The target is a spore coat protein from Clostridia.

Target sequence: MNKEKQNNQNRILFLSLLSVQRSLSIKYNECSMKCADEPLREDILNILRENHAMYHTLFDESRSRGWETESAAESDEVSAASEYFSYIKGSL

Starting minibinder: MLKIIVTIFLQAAPLIGIIYNRDNPEGGRKAVREYKKLKALDLSPEESLELMRRAVEVMEKLVTPESEEVLEKTKKALEEVEKVLN

A model of the two together, with the target as the first chain:
């Protein structure tokens, strides 16, 4: 198996797992706030804590391998917006 | 690292079960007990993959509109696990 292809497969897997973990975190938090049953609420909060710990582990591993999140488009959008505002201001 | 991957899939199942049983907290507590039992197992890579597949099958039976996104993302992650582990 090609090293570049395997590295890309691992990158996609880790990003997918981080995406799942973010969704789980949000939903577990919502469930904990809606849950009147104290034993279940405590279990939900414990699972949420575990989820955050695993997220941090995967996030650190992703960064150590140089796998960036999908934020490049946001950076380009900020740059484009700044340039557009400069242009408008100059026309006033 | 396999242990963390399996645990993520195992966490999705009780969440979907809790949402499905929102009016019956005993159902949610049962799902969490099963999660704790399965998380404690020391599984081979092959056993771990089979467990993740079975977890997704259970989640598909219990999905609601509220949990659909979690299931969709979990299924996509399983496809990627399959590619890496063969």
């Amino acid at each position: 198996m090609n090293k570049e292809k395997q590295n890309n497969q691992n990158r996609i897997l880790f990003l997918s797992l981080l995406s799942v973990q973010r969704s789980l975190s949000i939903k577990y938090n919502e469930c904990s706030m809606k849950c009147a049953d104290e034993p279940l609420r405590e279990d939900i909060l414990n699972i949420l804590r575990e989820n955050h710990a695993m997220y941090h582990t995967l996030f650190d591993e992703s960064r150590s391998r140089g796998w960036e999140t999908e934020s490049a488009a946001e950076s380009d959008e900020v740059s484009a917006a700044s340039e557009y505002f400069s242009y408008i201001k100059g026309s006033l | 690292m396999l242990k963390i991957i399996v645990t993520i899939f195992l966490q999705a199942a009780p969440l979907i079960g809790i949402i499905y049983n929102r009016d019956n907290p005993e159902g949610g507590r049962k799902a969490v007990r099963e999660y704790k039992k399965l998380k404690a197992l020391d599984l081979s890579p092959e056993e771990s993959l089979e467990l993740m597949r079975r977890a997704v099958e259970v989640m598909e039976k219990l999905v609601t509109p509220e949990s659909e996104e979690v299931l969709e993302k979990t299924k996509k992650a399983l496809e990627e696990v399959e590619k890496v582990l063969n």

Every structure and binding outcome here is predicted by computation, and none has been measured.

What happens to binding if we make T7Q, D23K and E80G in the starting binder? It is predicted to improve. In binder helix 1, Q7 rests against target M54 as the threonine did, and binder I8 and Q11 now reach that methionine too. Loop position 23 has no lasting contact with the target before or after. In helix 4, E80 lay against target I12 and L13, whereas glycine only grazes L13.

Closer packing around target M54 is a plausible source of the gain, but the mutations arrive together, so none can take the credit. All three carry forward into the template, the best design so far, on which new candidates are built.

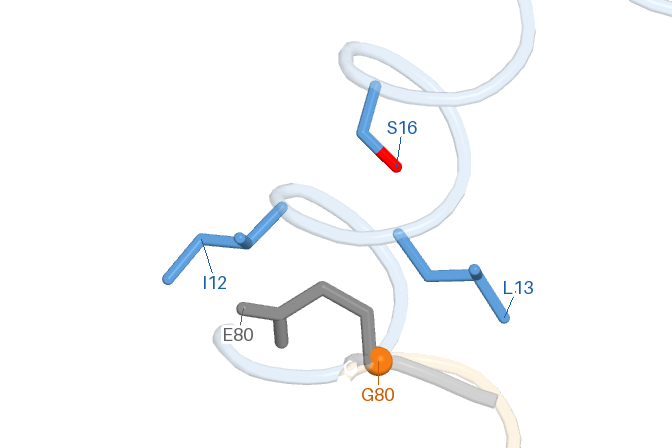
Binder mutation E80G, with the old residue in gray, the new one in orange, and target I12, L13 and S16 in blue. In every panel, a dashed line is a polar contact in that particular model; a bond that most other predictions lack is treated as absent in the text.

If you tried E34K in the binder, what would you anticipate? Essentially no change in predicted binding. Neither glutamate nor lysine at this helix 2 position holds a contact with the target, so the reversed charge probably has little to act on. The template stays as it is.

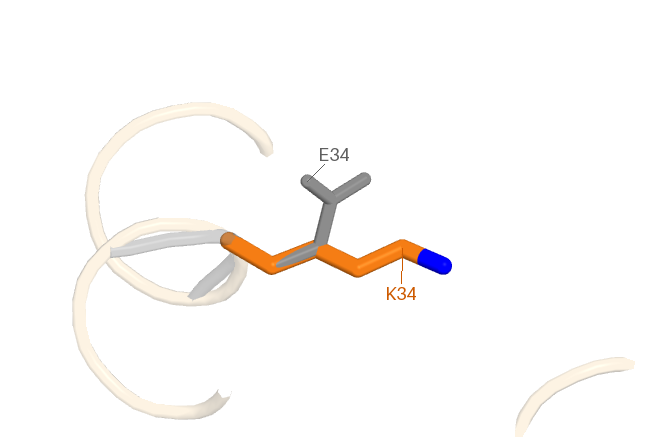
Binder mutation E34K, with no target residue near enough to draw.

Can you tell whether binding rises after P14A? Yes, the prediction is that it rises. Position 14 lies in binder helix 1, and both proline and alanine only brush target Y28. The differences appear nearby: binder A12 comes to rest on target L24, while binder I18 lets go of target L40.

Proline lacks the backbone NH that a helix uses for hydrogen bonding, whereas alanine is small and fits helices well. The mutation may therefore help by letting helix 1 settle differently against the target. P14A joins the template.

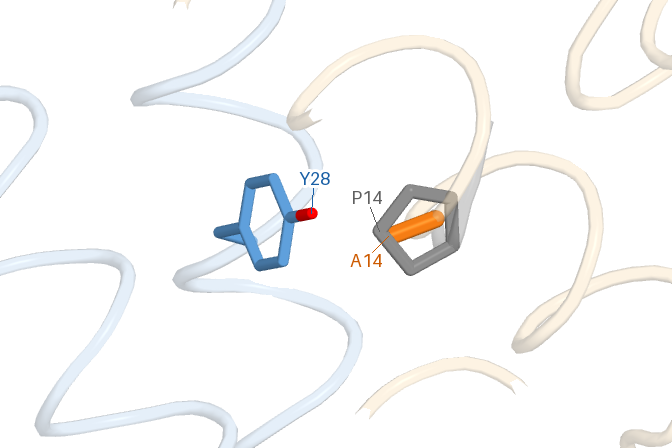
Binder mutation P14A beside target Y28.

Does A14W give the binder better affinity than the template has? No, its predicted affinity is poorer. For all its size, tryptophan makes no more than the glancing contact with target Y28 that alanine makes. Binder Q7 even gains a hydrogen bond to target E50, so the contacts do not explain the decline. Perhaps the large ring is awkward to accommodate at this point in helix 1. Alanine stays.

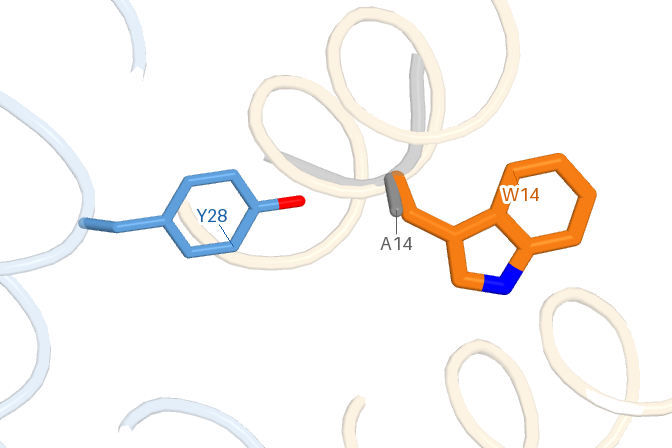
Binder mutation A14W beside target Y28.

What happens if we go with Q11Y, E69Q and V81G? Predicted binding gets much weaker. In the template, Q11 of helix 1 lies against target I47, N51 and M54, hydrogen bonds to N51, and has a backbone hydrogen bond with target Y28. Tyrosine keeps the packing and the backbone bond and also reaches target L24 and E50, but the hydrogen bond to N51 disappears. Meanwhile, binder I4 loses target T57, and binder I8 loses target M54. In helix 4, Q69 gives up glutamate's faint contact with target S23, and G81 removes most of valine's packing against target L13.

A bulky ring may be displacing helix 1 while glycine loosens helix 4, although this candidate cannot separate those effects. None of its mutations is kept.

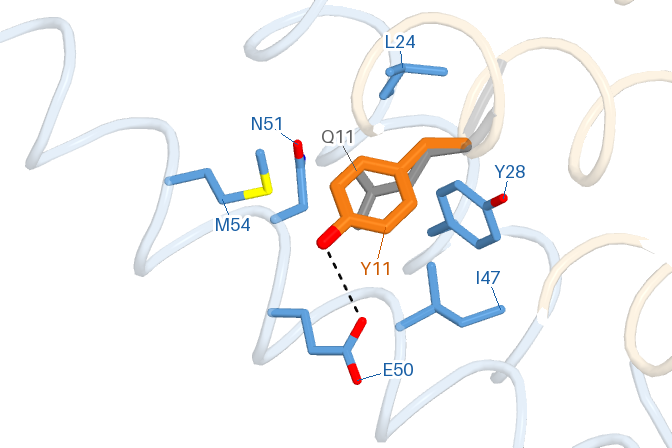
Binder mutation Q11Y among target L24, Y28, I47, E50, N51 and M54.

Suppose you tried M1W, E66Q and V84Y: what outcome would you expect? A large decline in computed binding. M1, in the binder's opening loop, sits against target L58, while tryptophan leaves that leucine and only skims target R65. In helix 4, Q66 keeps the backbone hydrogen bond with target K27. Being neutral, it loses both glutamate's salt bridge to target K34 and its possible repulsion from target E30. Binder Y84 stays on target L13 but trades target Q9 for N10.

Elsewhere, binder I4 comes off target M54, and binder R22 is no longer near the like charge of target K34. Lost hydrophobic packing near the binder's N-terminus may contribute, but we cannot apportion the blame from this candidate. The template stands.

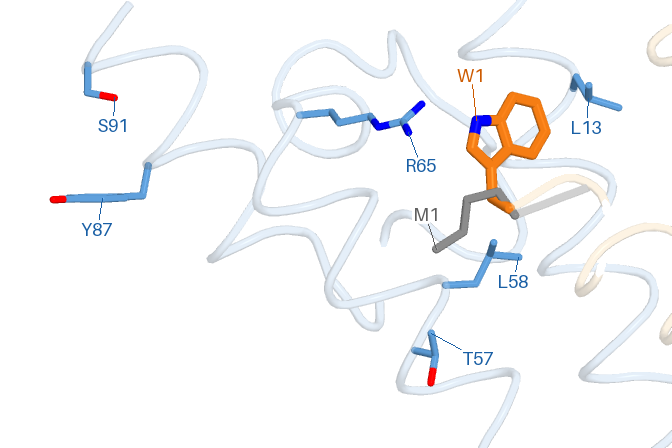
Binder mutation M1W, shown with target residues including T57, L58 and R65.

Does binding rise after K83N? No, the prediction stays flat. Lysine and asparagine both make only marginal contact with target Q9 from binder helix 4, which suggests that length and charge count for little here. The template keeps K83.

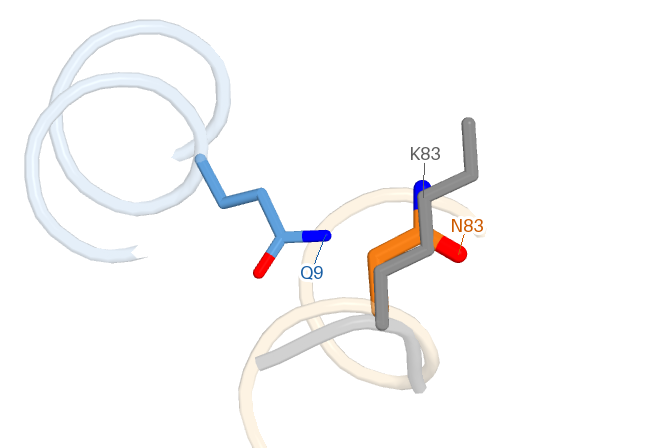
Binder mutation K83N near target Q9.

Does G80L offer better affinity than the template? No, the modelled affinity is about equal. Leucine reaches from helix 4 to lie against target I12 and L13, where glycine hardly meets L13 at all. Pairing hydrophobic side chains is sensible chemistry, yet the added contact brings no clear benefit, and G80 remains.

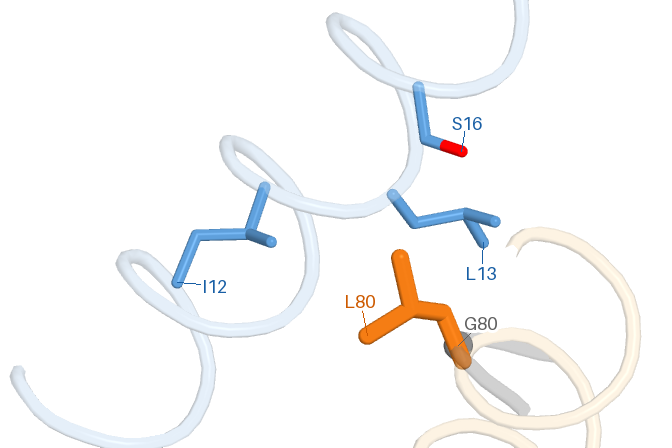
Binder mutation G80L with target I12, L13 and S16.

What becomes of binding with L2Q, F9M and E66Q? Very little changes in the prediction. In helix 1, position 2 has no stable target contact either way, and M9 loses phenylalanine's light touch on target L17. Binder Q66 again retains the backbone bond with target K27 and gives up the salt bridge to K34. Binder Q7 gains a hydrogen bond to target E50, while binder I4 loses target M54.

Unless gains and losses are cancelling, that salt bridge looks dispensable. These mutations are not carried forward.

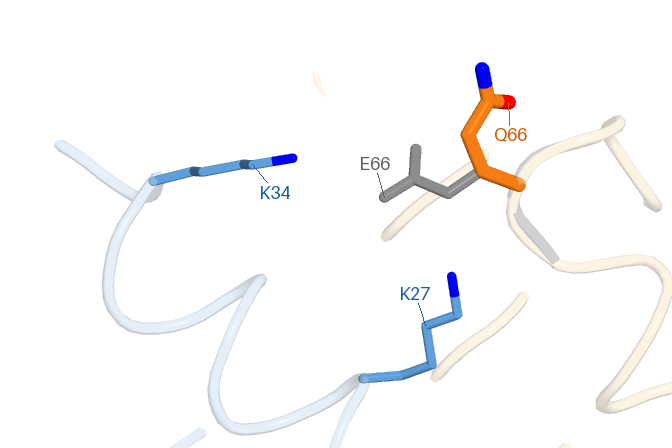
Binder mutation E66Q with target K27 and K34.

If you made V70T, what would you expect to see? Essentially the same predicted binding. Threonine has nearly valine's shape, with a hydroxyl replacing a methyl group, and both sit just at the edge of contact with target S23, L24 and K27. Farther along helix 4, binder K73 goes from hydrogen bonding with target S23 to simply leaning on it. The template keeps valine.

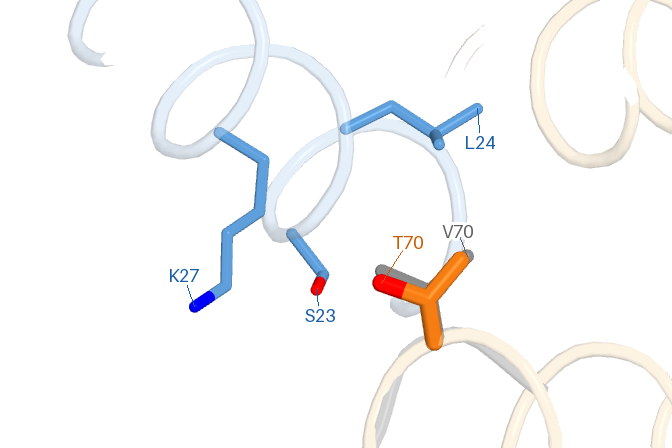
Binder mutation V70T near target S23, L24 and K27.

Can you work out whether binding rises after L85D? It does not; computed binding stays level. Exchanging a hydrophobic side chain for a charged one is a big chemical step, but neither residue engages the target steadily from this end of helix 4. That probably explains the tolerance, and L85 is retained.

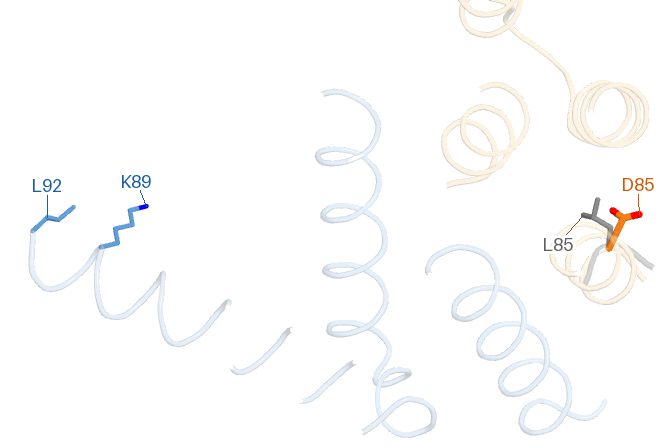
Binder mutation L85D with target K89 and L92.

Does M1W alone give better affinity than the template has? No, affinity is predicted to be poorer. The binder's first residue again loses its hold on target L58, and this time the tryptophan merely brushes target F14. A flexible methionine can plausibly adapt to this surface where a rigid ring cannot.

This isolates M1W as unfavorable in the predictions. The drop is smaller than with E66Q and V84Y alongside it, suggesting that one or both of those add to the cost in that combination. Methionine stays.

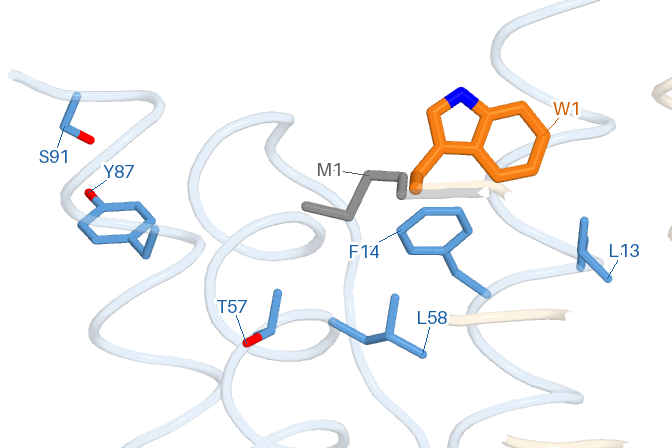
Binder mutation M1W, shown with target residues including F14, T57 and L58.

What happens to binding if we choose R22M? It is predicted to be roughly unchanged. The arginine in this binder loop sits near target K34, positive beside positive. Methionine removes that pairing and settles against target C31. Both changes sound helpful, so the contacts leave the flat result unexplained. R22 remains in the template.

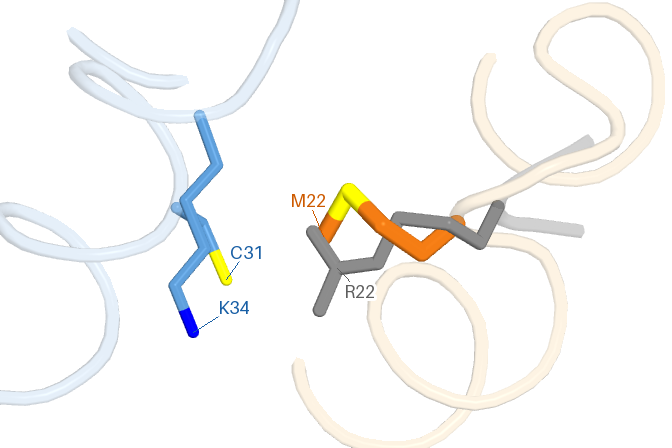
Binder mutation R22M with target C31 and K34.

What would you anticipate from E66R? Essentially no change in modelled binding. The backbone hydrogen bond from this helix 4 position to target K27 survives. Glutamate's salt bridge with target K34 becomes a meeting of like charges, but the like-charge pairings of binder E66 with target E30 and binder R22 with target K34 go away.

With both an acid and a base nearby on the target, this site may have little net preference for either charge. The template keeps E66.

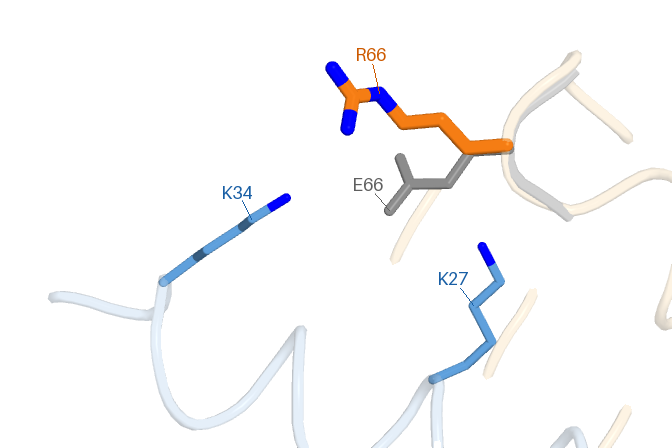
Binder mutation E66R with target K27 and K34.

Does binding go up after R22K, P25S and V81Y? No, it is predicted to hold steady. Binder K22 has no settled contact, where arginine was close to target K34. In helix 2, serine lies against target D37 as proline did, and in helix 4, tyrosine takes over valine's contact with target L13. The same partners stay covered, which may be why so little changes. None of the three is adopted.

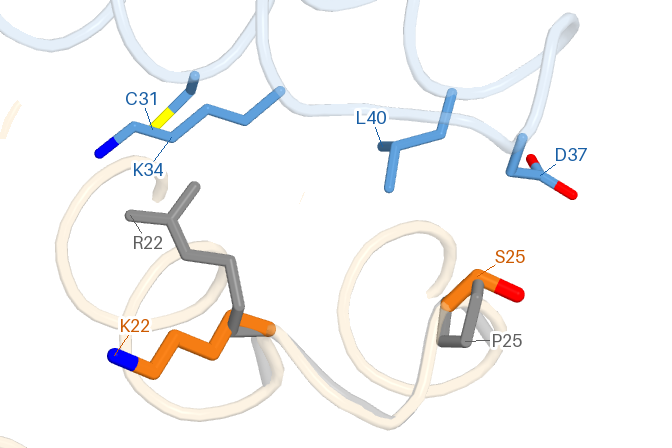
Binder mutations P25S and R22K with target C31, K34, D37 and L40.

Does G80K surpass the template in affinity? No, the expected affinity is about the same. Lysine's long side chain lies along target I12, L13 and S16, well beyond glycine's slight contact with L13. Since glycine, leucine and lysine all fare alike, this helix 4 position seems to contribute little even when it touches the target. G80 stays.

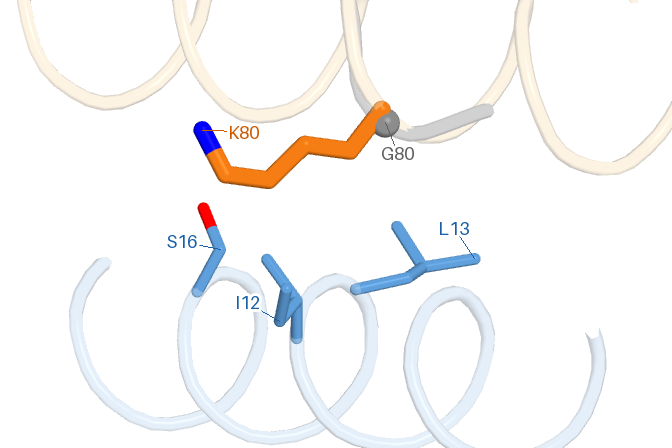
Binder mutation G80K with target I12, L13 and S16.

What happens to binding with V58N? Nothing much, according to the prediction. Position 58 is in binder helix 3, and neither valine nor the more polar asparagine makes a sustained contact with the target. The template is unchanged.

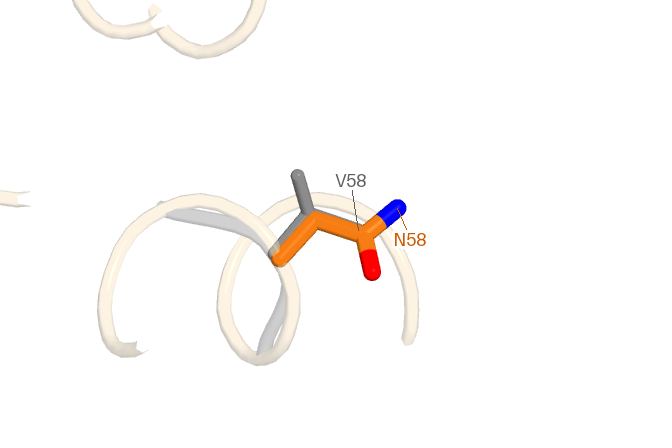
Binder mutation V58N, with no target residue close enough to show.

The best design overall carries T7Q, P14A, D23K and E80G. It is predicted to bind far better than the starting binder, and its interface is modelled with confidence.

Final sequence: MLKIIVQIFLQAAALIGIIYNRKNPEGGRKAVREYKKLKALDLSPEESLELMRRAVEVMEKLVTPESEEVLEKTKKALEGVEKVLN

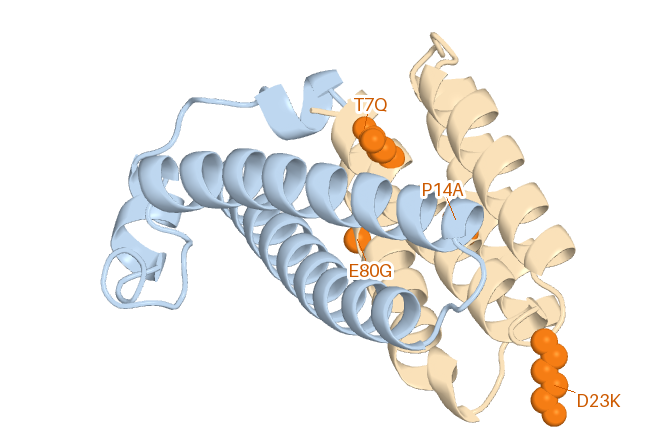
The final complex, with the target in pale blue, the binder in pale orange, and the side chains that differ from the start as orange spheres.

So what does this target want from a binder? The predictions favor a largely hydrophobic face along helix 1. Binder I4, I5 and I8 cover the target surface formed by L17, V20, Q21, M54, T57 and L58, with Q7 also resting on target M54. Binder A12, L15, I18 and I19 extend that face over target L24, Y28, C31 and I44. The favored choices in this region are a flexible methionine at position 1, against target L58, and a small, helix-friendly alanine at 14. Glutamine at 11 also looks worth keeping, because it both packs and hydrogen bonds with target N51.

Helix 2 supplies complementary charge: binder R29, K36 and K39 pair with target D37, D43 and E50, while binder V32 and Y35 cover target I47. In helix 4, K73 hydrogen bonds with target S19 and S23, and V81 and V84 offer hydrophobic surface to target L13. Many of these interface positions are never mutated, so the case for them rests on modelled contacts alone.

The predictions disfavor tryptophan at binder position 1 or 14 and proline at 14. They strongly disfavor Q11Y with E69Q and V81G, and M1W with E66Q and V84Y. They are largely indifferent to the substitutions tried singly at binder positions 22, 34, 58, 66, 70, 80, 83 and 85, even when these add contacts. What they appear to favor most is keeping helix 1 well seated on the target.